Interviewer: The target is the addiction module toxin RelE from Bacteroidota: MARRLIWSVEARNSRKSIFDYWNNRNKSKVYSRKLNLLFNTNLKIVIQLPESGKPTFREDTKFIIVSHFEVFYKITPNEIVVLDIWDTRQNPENFQIK

The starting design is an 82-residue minibinder: MTEEERAIDAFLDRNGPFFAFMEERHGSLTPAELRARVRGVMLRIVARHTPAERREIVRRMRGQSTRLWFLAFRIARHILAQ

Predicted complex (target, then binder):
Amino acid sequence: MARRLIWSVEARNSRKSIFDYWNNRNKSKVYSRKLNLLFNTNLKIVIQLPESGKPTFREDTKFIIVSHFEVFYKITPNEIVVLDIWDTRQNPENFQIK
Amino acid sequence: MTEEERAIDAFLDRNGPFFAFMEERHGSLTPAELRARVRGVMLRIVARHTPAERREIVRRMRGQSTRLWFLAFRIARHILAQ
């Protein structure tokens, strides 16, 4: 039985922020719609091959690269939980709490 | 030593195997060198926040926040990509 795909609150917020940024910068939703399709297409592959992602030091947590984004996910027996999305071109030093 | 420094050091120490894991896969810095650079970036992040936000960051580090773990991981990857 295939695992369910779950988006954590943090991952949904990150996705929204990414889409809002590009929608505003481009004055168009074309790129964010393309990104959404890319995220979903790649996450379908993760559901089928959960261990195919790149390792982290934590055994239950892996990531994939979608365009210039890192998509972190947790593997449980019944779920793939998307934990966060990170823009690889953004300096992590710009982190803001909440 | 400040409370923020103590919290960052404790957080990085509890996640110490992470730096050996990163060095093994990238090889450009020793675990100690990478830790020192990650520590420096985390201190700069904390310094840009208000006192109330700094207390919240410290609280989350002590609670082993997954989001802060990802932050440390992303910082390390960013450093190694330089």

Where do they meet?

Designer: The site spans the target's strands around F72 and W86, its loop from P55 to R58, and its tail from P92 to K98. The binder's helix 5 supplies much of the interface. All structures and binding outcomes here are computed, not measured in a laboratory.

Interviewer: The first round changes the binder's F to I at position 70. True or false: predicted binding gets worse.

Designer: False; it improves, and this becomes the working design. On helix 5, phenylalanine touches target T61, F72, L83 and D84, whereas isoleucine settles against target F72 and W86. Binder L71 also reaches that tryptophan, so the smaller hydrophobic side chain may let the helix sit better.

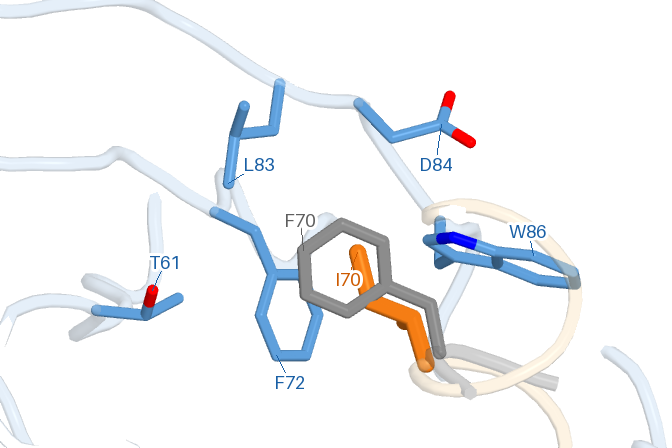
F to I at position 70, with the old side chain gray, the new one orange, and target T61, F72, L83, D84 and W86 blue. Here and below, any dashes link polar atoms that lie close in one sampled model; the text goes by what most predictions agree on, which may be fewer bonds.

Interviewer: How would you characterise H to Q at position 78?

Designer: Predicted binding is about unchanged, so histidine stays. Both side chains lie against target P92 from helix 5. Glutamine turns a contact with target N91 into a hydrogen bond, without evident benefit.

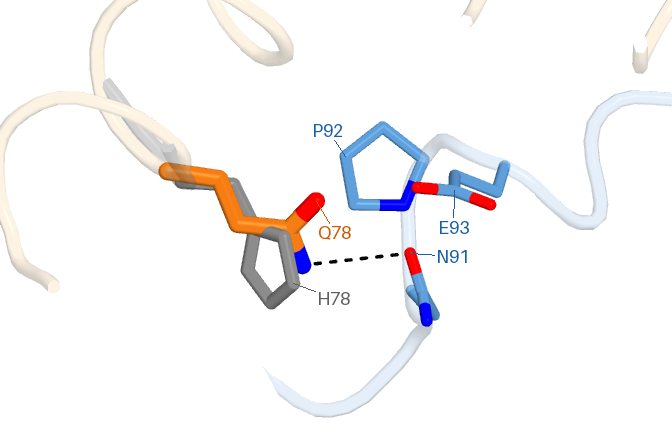
H to Q at position 78, beside target N91, P92 and E93.

Interviewer: Where does R to M at position 60 stand against the working design?

Designer: Roughly level in the predictions, and it is not kept. Either residue on helix 4 touches target I97, suggesting that this contact does not need a charge.

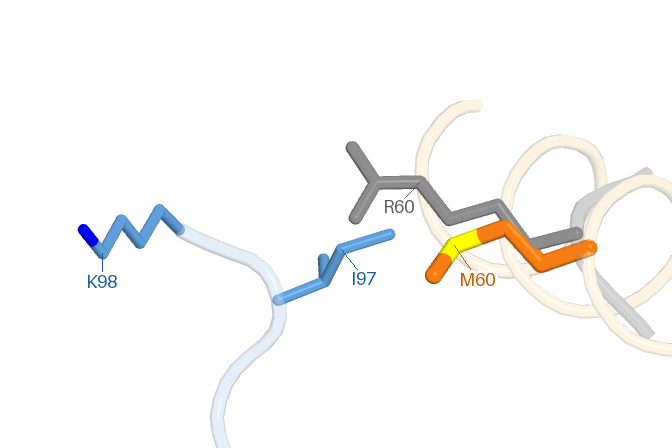
R to M at position 60, near target I97 and K98.

Interviewer: What is your verdict on N to L at position 15 with W to Q at position 69?

Designer: A predicted help, and both enter the working design. In a binder loop, leucine keeps asparagine's contact with target F57 but loses its hydrogen bond to target R58. On helix 5, glutamine trades tryptophan's broad packing for a hydrogen bond to that same arginine, while still touching target F57. Neither change can take the credit alone.

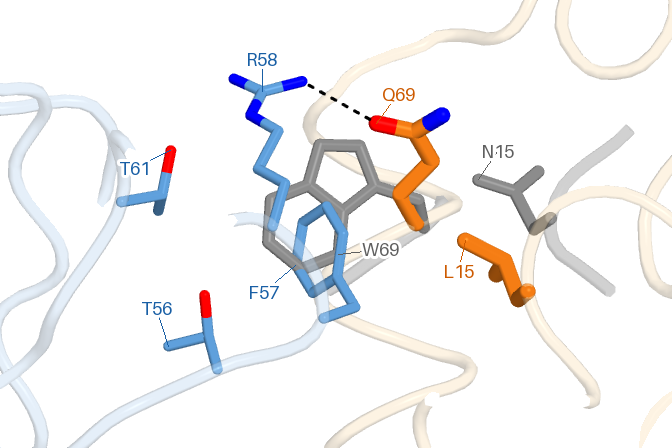
W to Q at position 69 and N to L at position 15, with target T56, F57, R58 and T61.

Interviewer: True or false: I to V at position 70 weakens predicted binding.

Designer: True, so isoleucine stays. Valine still meets target F72 and W86 but no longer reaches target F57. Being a carbon shorter, it probably fills the space less well.

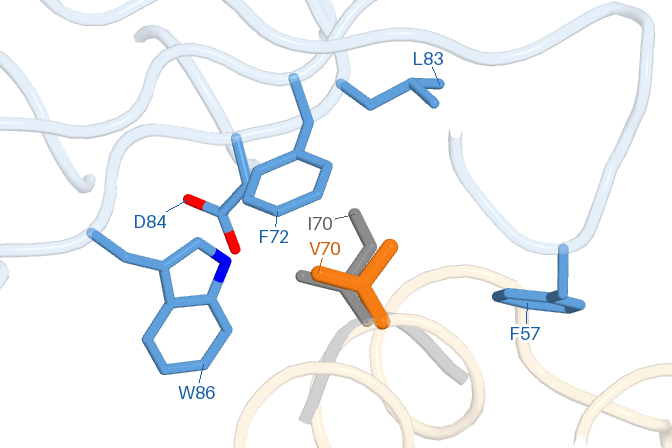
I to V at position 70, among target F57, F72 and W86.

Interviewer: Describe the outcome of H to R at position 78.

Designer: Essentially unchanged binding is predicted, and histidine remains. Arginine keeps the contacts with target N91 and P92 and adds a hydrogen bond to the former, which again brings no clear advantage.

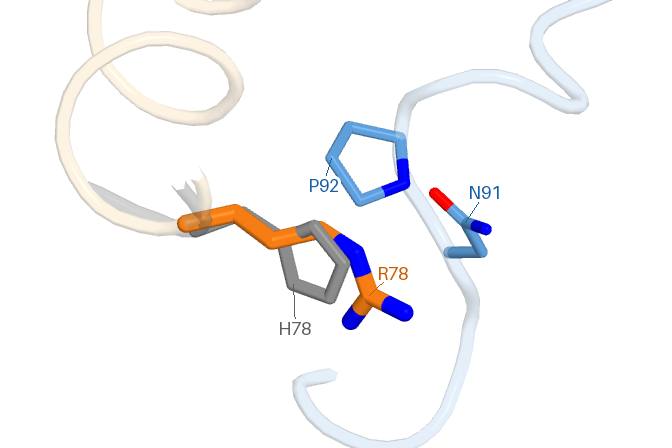
H to R at position 78, beside target N91 and P92.

Interviewer: Where does R to Q at position 60 place?

Designer: About level in predicted binding, so the working design stands. Glutamine only grazes target I97, which arginine rests against, so that particular contact seems dispensable.

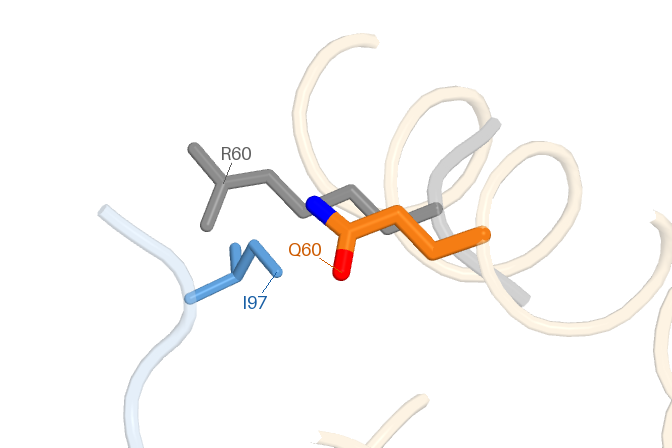
R to Q at position 60, near target I97.

Interviewer: Is L to K at position 68 a help, a hindrance or neither?

Designer: A large predicted hindrance, and it is dropped. Leucine on helix 5 lies against target F95. Lysine gives that up for a hydrogen bond to the backbone of target K98, and binder H49 loses its packing against target Q96 and I97. A polar bond apparently cannot replace hydrophobic cover for the ring.

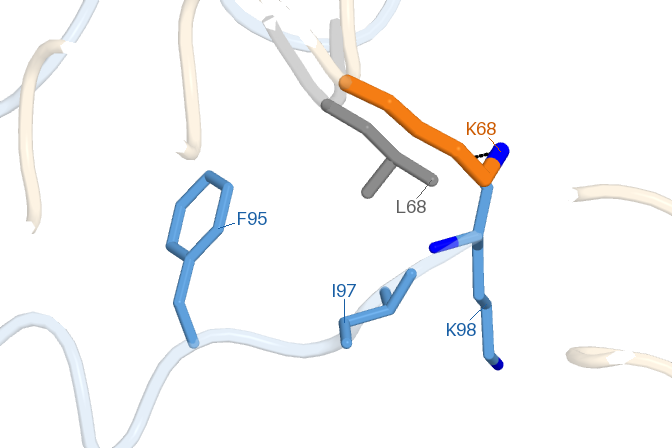
L to K at position 68, with target F95, I97 and K98.

Interviewer: True or false: with M to W at position 22, the design is expected to bind less well.

Designer: False; it is predicted to bind better, and tryptophan joins the working design. Neither residue on helix 2 makes lasting contact with the target. Neighbouring binder F21 regains target T56 and F57, so the effect may be indirect, perhaps through support of that helix.

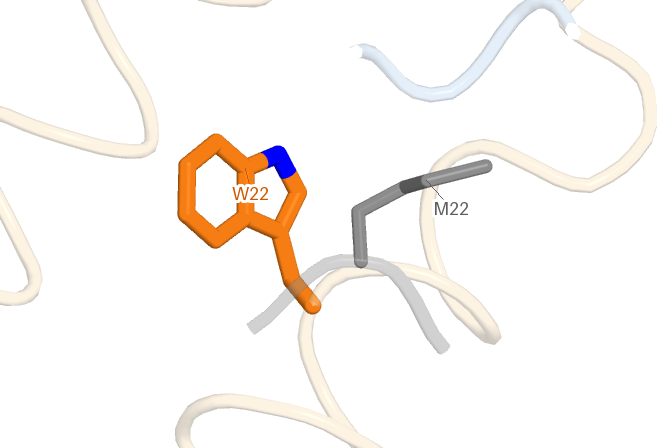
M to W at position 22, with the old binder laid onto the new pose and no target residue close enough to draw.

Interviewer: Characterise P to L at position 17 together with F to L at position 18.

Designer: Predicted binding is badly impaired, and neither is kept. Binder loop position 17 hardly reaches target F57 either way. On helix 2, F18 presses against that ring while leucine only brushes it, and binder F21 loses target P55 and T56. Lost aromatic packing is a plausible cause, but removing proline could also alter the loop.

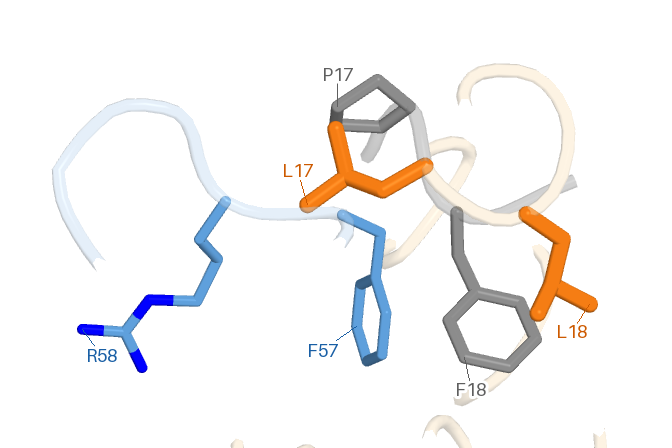
F to L at position 18 and P to L at position 17, near target F57 and R58.

Interviewer: How does R to V at position 74 compare with the working design?

Designer: It comes out about level in the predictions, so arginine stays. Valine on helix 5 keeps target W86 and P92, but loses the salt bridge to target E70, the contact with target F72 and the hydrogen bond to target D87's backbone. The contacts don't explain why that costs so little.

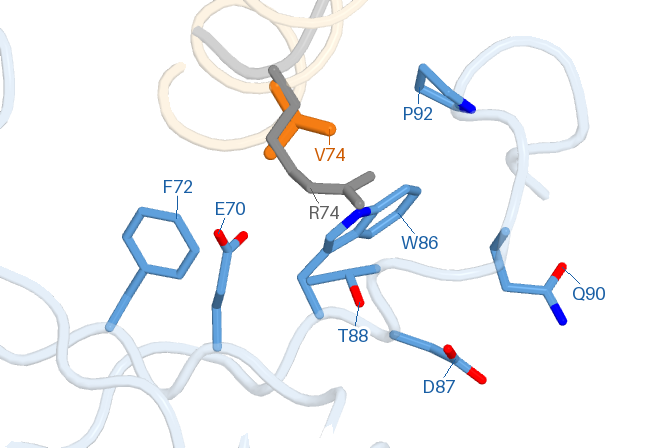
R to V at position 74, among target E70, F72, W86, D87 and P92.

Interviewer: Your verdict on I to V at position 70 combined with H to R at position 78?

Designer: A major hindrance to predicted binding, so both are set aside. Valine touches target F72 and W86 as isoleucine does, while arginine keeps target P92 and exchanges target E93 for N91. The earlier single changes cast suspicion on valine, but the contacts don't account for so large a drop.

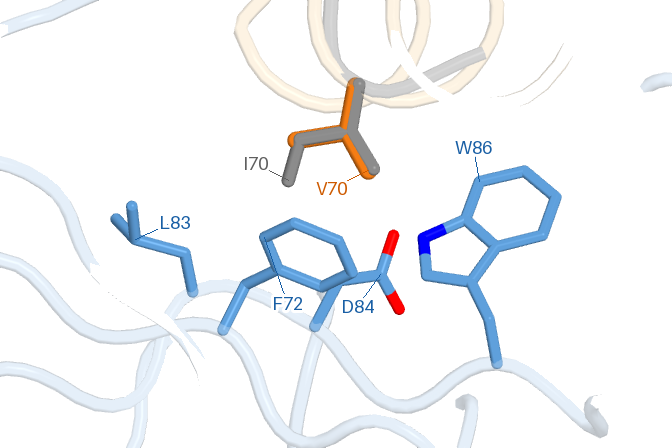
I to V at position 70, with target F72, L83, D84 and W86.

Interviewer: True or false: I to S at position 70 lowers predicted binding.

Designer: True, by a wide margin, and isoleucine is retained. Serine touches target W86 but loses target F72, as does binder R74. A small polar group seems poorly suited to this aromatic patch.

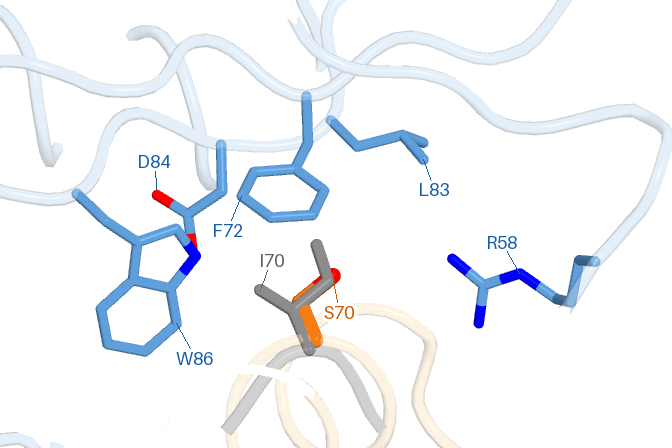
I to S at position 70, among target F72, L83, D84 and W86.

Interviewer: What is the outcome of R to P at position 77?

Designer: Severely impaired binding is predicted, so arginine remains. Its salt bridge to target E70 disappears, and proline makes no stable contact. Proline also lacks the backbone hydrogen that helices rely on, so it may distort helix 5.

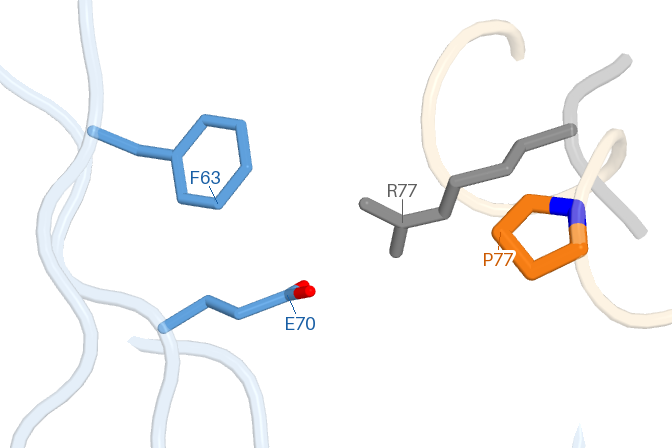
R to P at position 77, near target F63 and E70.

Interviewer: Where does L to E at position 15 stand?

Designer: Behind the working design in predicted binding, and it is dropped. Leucine rests on target F57, which glutamate scarcely meets. The ring probably prefers a nonpolar neighbour.

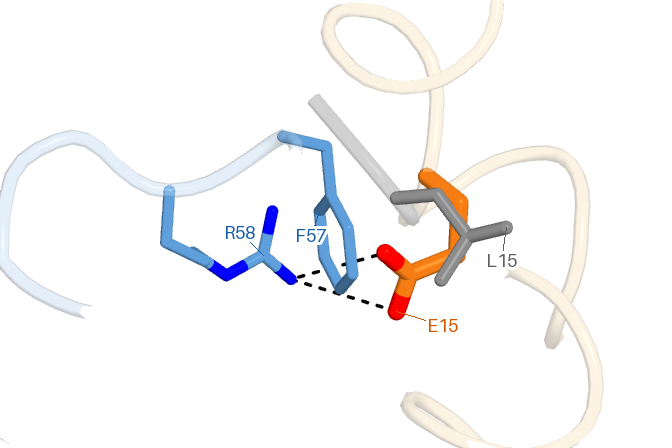
L to E at position 15, beside target F57 and R58.

Interviewer: Does I to K at position 57 help, hinder or do neither?

Designer: It hinders predicted binding, so isoleucine stays on helix 4. Lysine still touches target I97 and adds a hydrogen bond to its backbone, but binder E53, E56 and R60 all lose hold of that residue. The charge may unsettle the pocket around it.

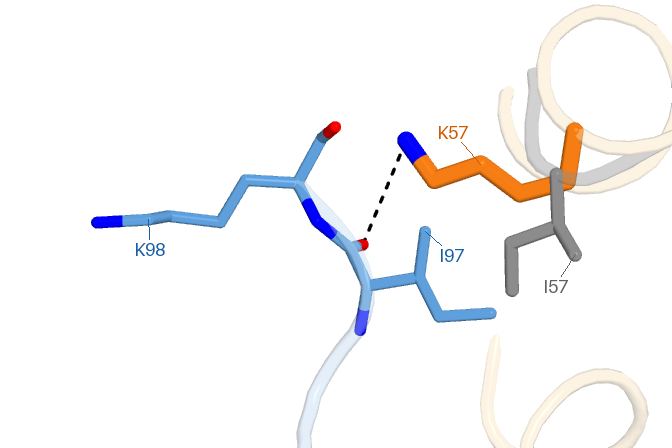
I to K at position 57, with target I97 and K98.

Interviewer: True or false: H to I at position 78 leaves modelled binding weaker.

Designer: True, and histidine is kept. Isoleucine holds target P92 but loses target E93, while binder F21 parts from target P55, T56 and F57. Since glutamine and arginine are each tolerated alone, this position seems to prefer polar residues.

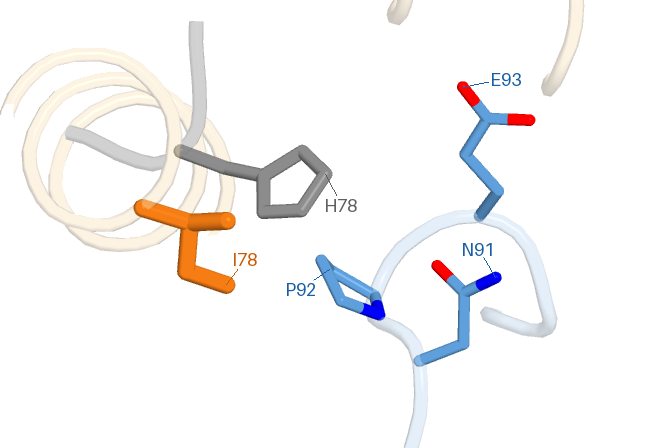
H to I at position 78, beside target N91, P92 and E93.

Interviewer: How would you describe the effect of L to I at position 71?

Designer: Predicted binding is greatly impaired, so leucine stays. From helix 5 it spans target W86, P92 and F95, whereas isoleucine reaches only the last. The two are the same size, so branching next to the backbone probably spoils the fit.

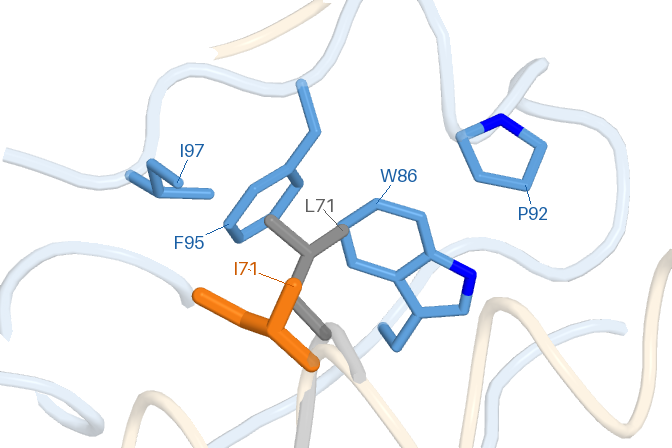
L to I at position 71, among target W86, P92 and F95.

Interviewer: Where does Q to M at position 69 rank?

Designer: Behind the working design in the predictions, and it is not adopted. Methionine keeps target F57 but loses the hydrogen bond to target R58, and binder F21 slips off that target loop. Glutamine's polar tip may help anchor this edge.

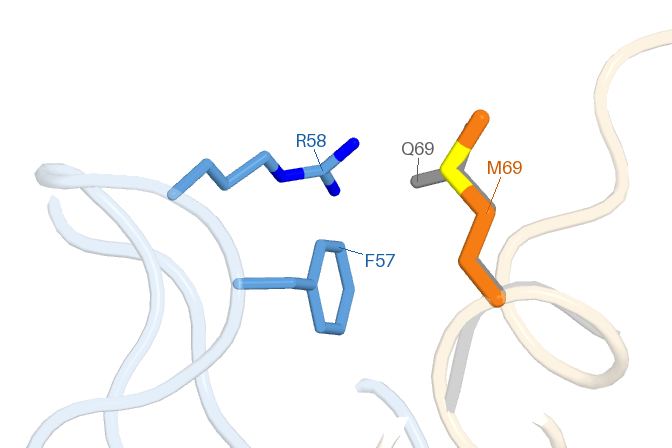
Q to M at position 69, near target F57 and R58.

Interviewer: Which design is best overall?

Designer: The one with N to L at position 15, M to W at position 22, W to Q at position 69 and F to I at position 70. It is predicted to bind far better than the start, and its interface is modelled with confidence: MTEEERAIDAFLDRLGPFFAFWEERHGSLTPAELRARVRGVMLRIVARHTPAERREIVRRMRGQSTRLQILAFRIARHILAQ

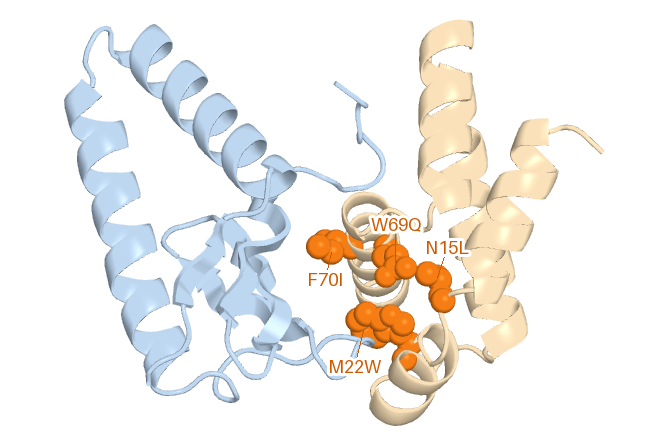
The whole final complex, with the target pale blue, the binder pale orange, and side chains that differ from the start as orange spheres.

Interviewer: What does this target want from a binder?

Designer: The predictions favor closely fitted hydrophobic side chains: binder I70 against target F72 and W86, binder L71 across target W86, P92 and F95, binder L68 on target F95, and binder I57 on target I97. Around target F57 they favor binder L15 and probably F18, with W22 apparently helping indirectly.

The favored polar contacts are binder Q69 with target R58 and binder R77 with target E70. Binder position 78 does best with a polar residue, while positions 60 and 74 tolerate the substitutions tried.

The predictions argue against the charged replacements tried at binder positions 15, 57 and 68, shrinking or enlarging I70, isoleucine at 71, proline at 77, and replacing P17 and F18 together with leucine. An extra hydrogen bond is not expected to make up for lost hydrophobic packing.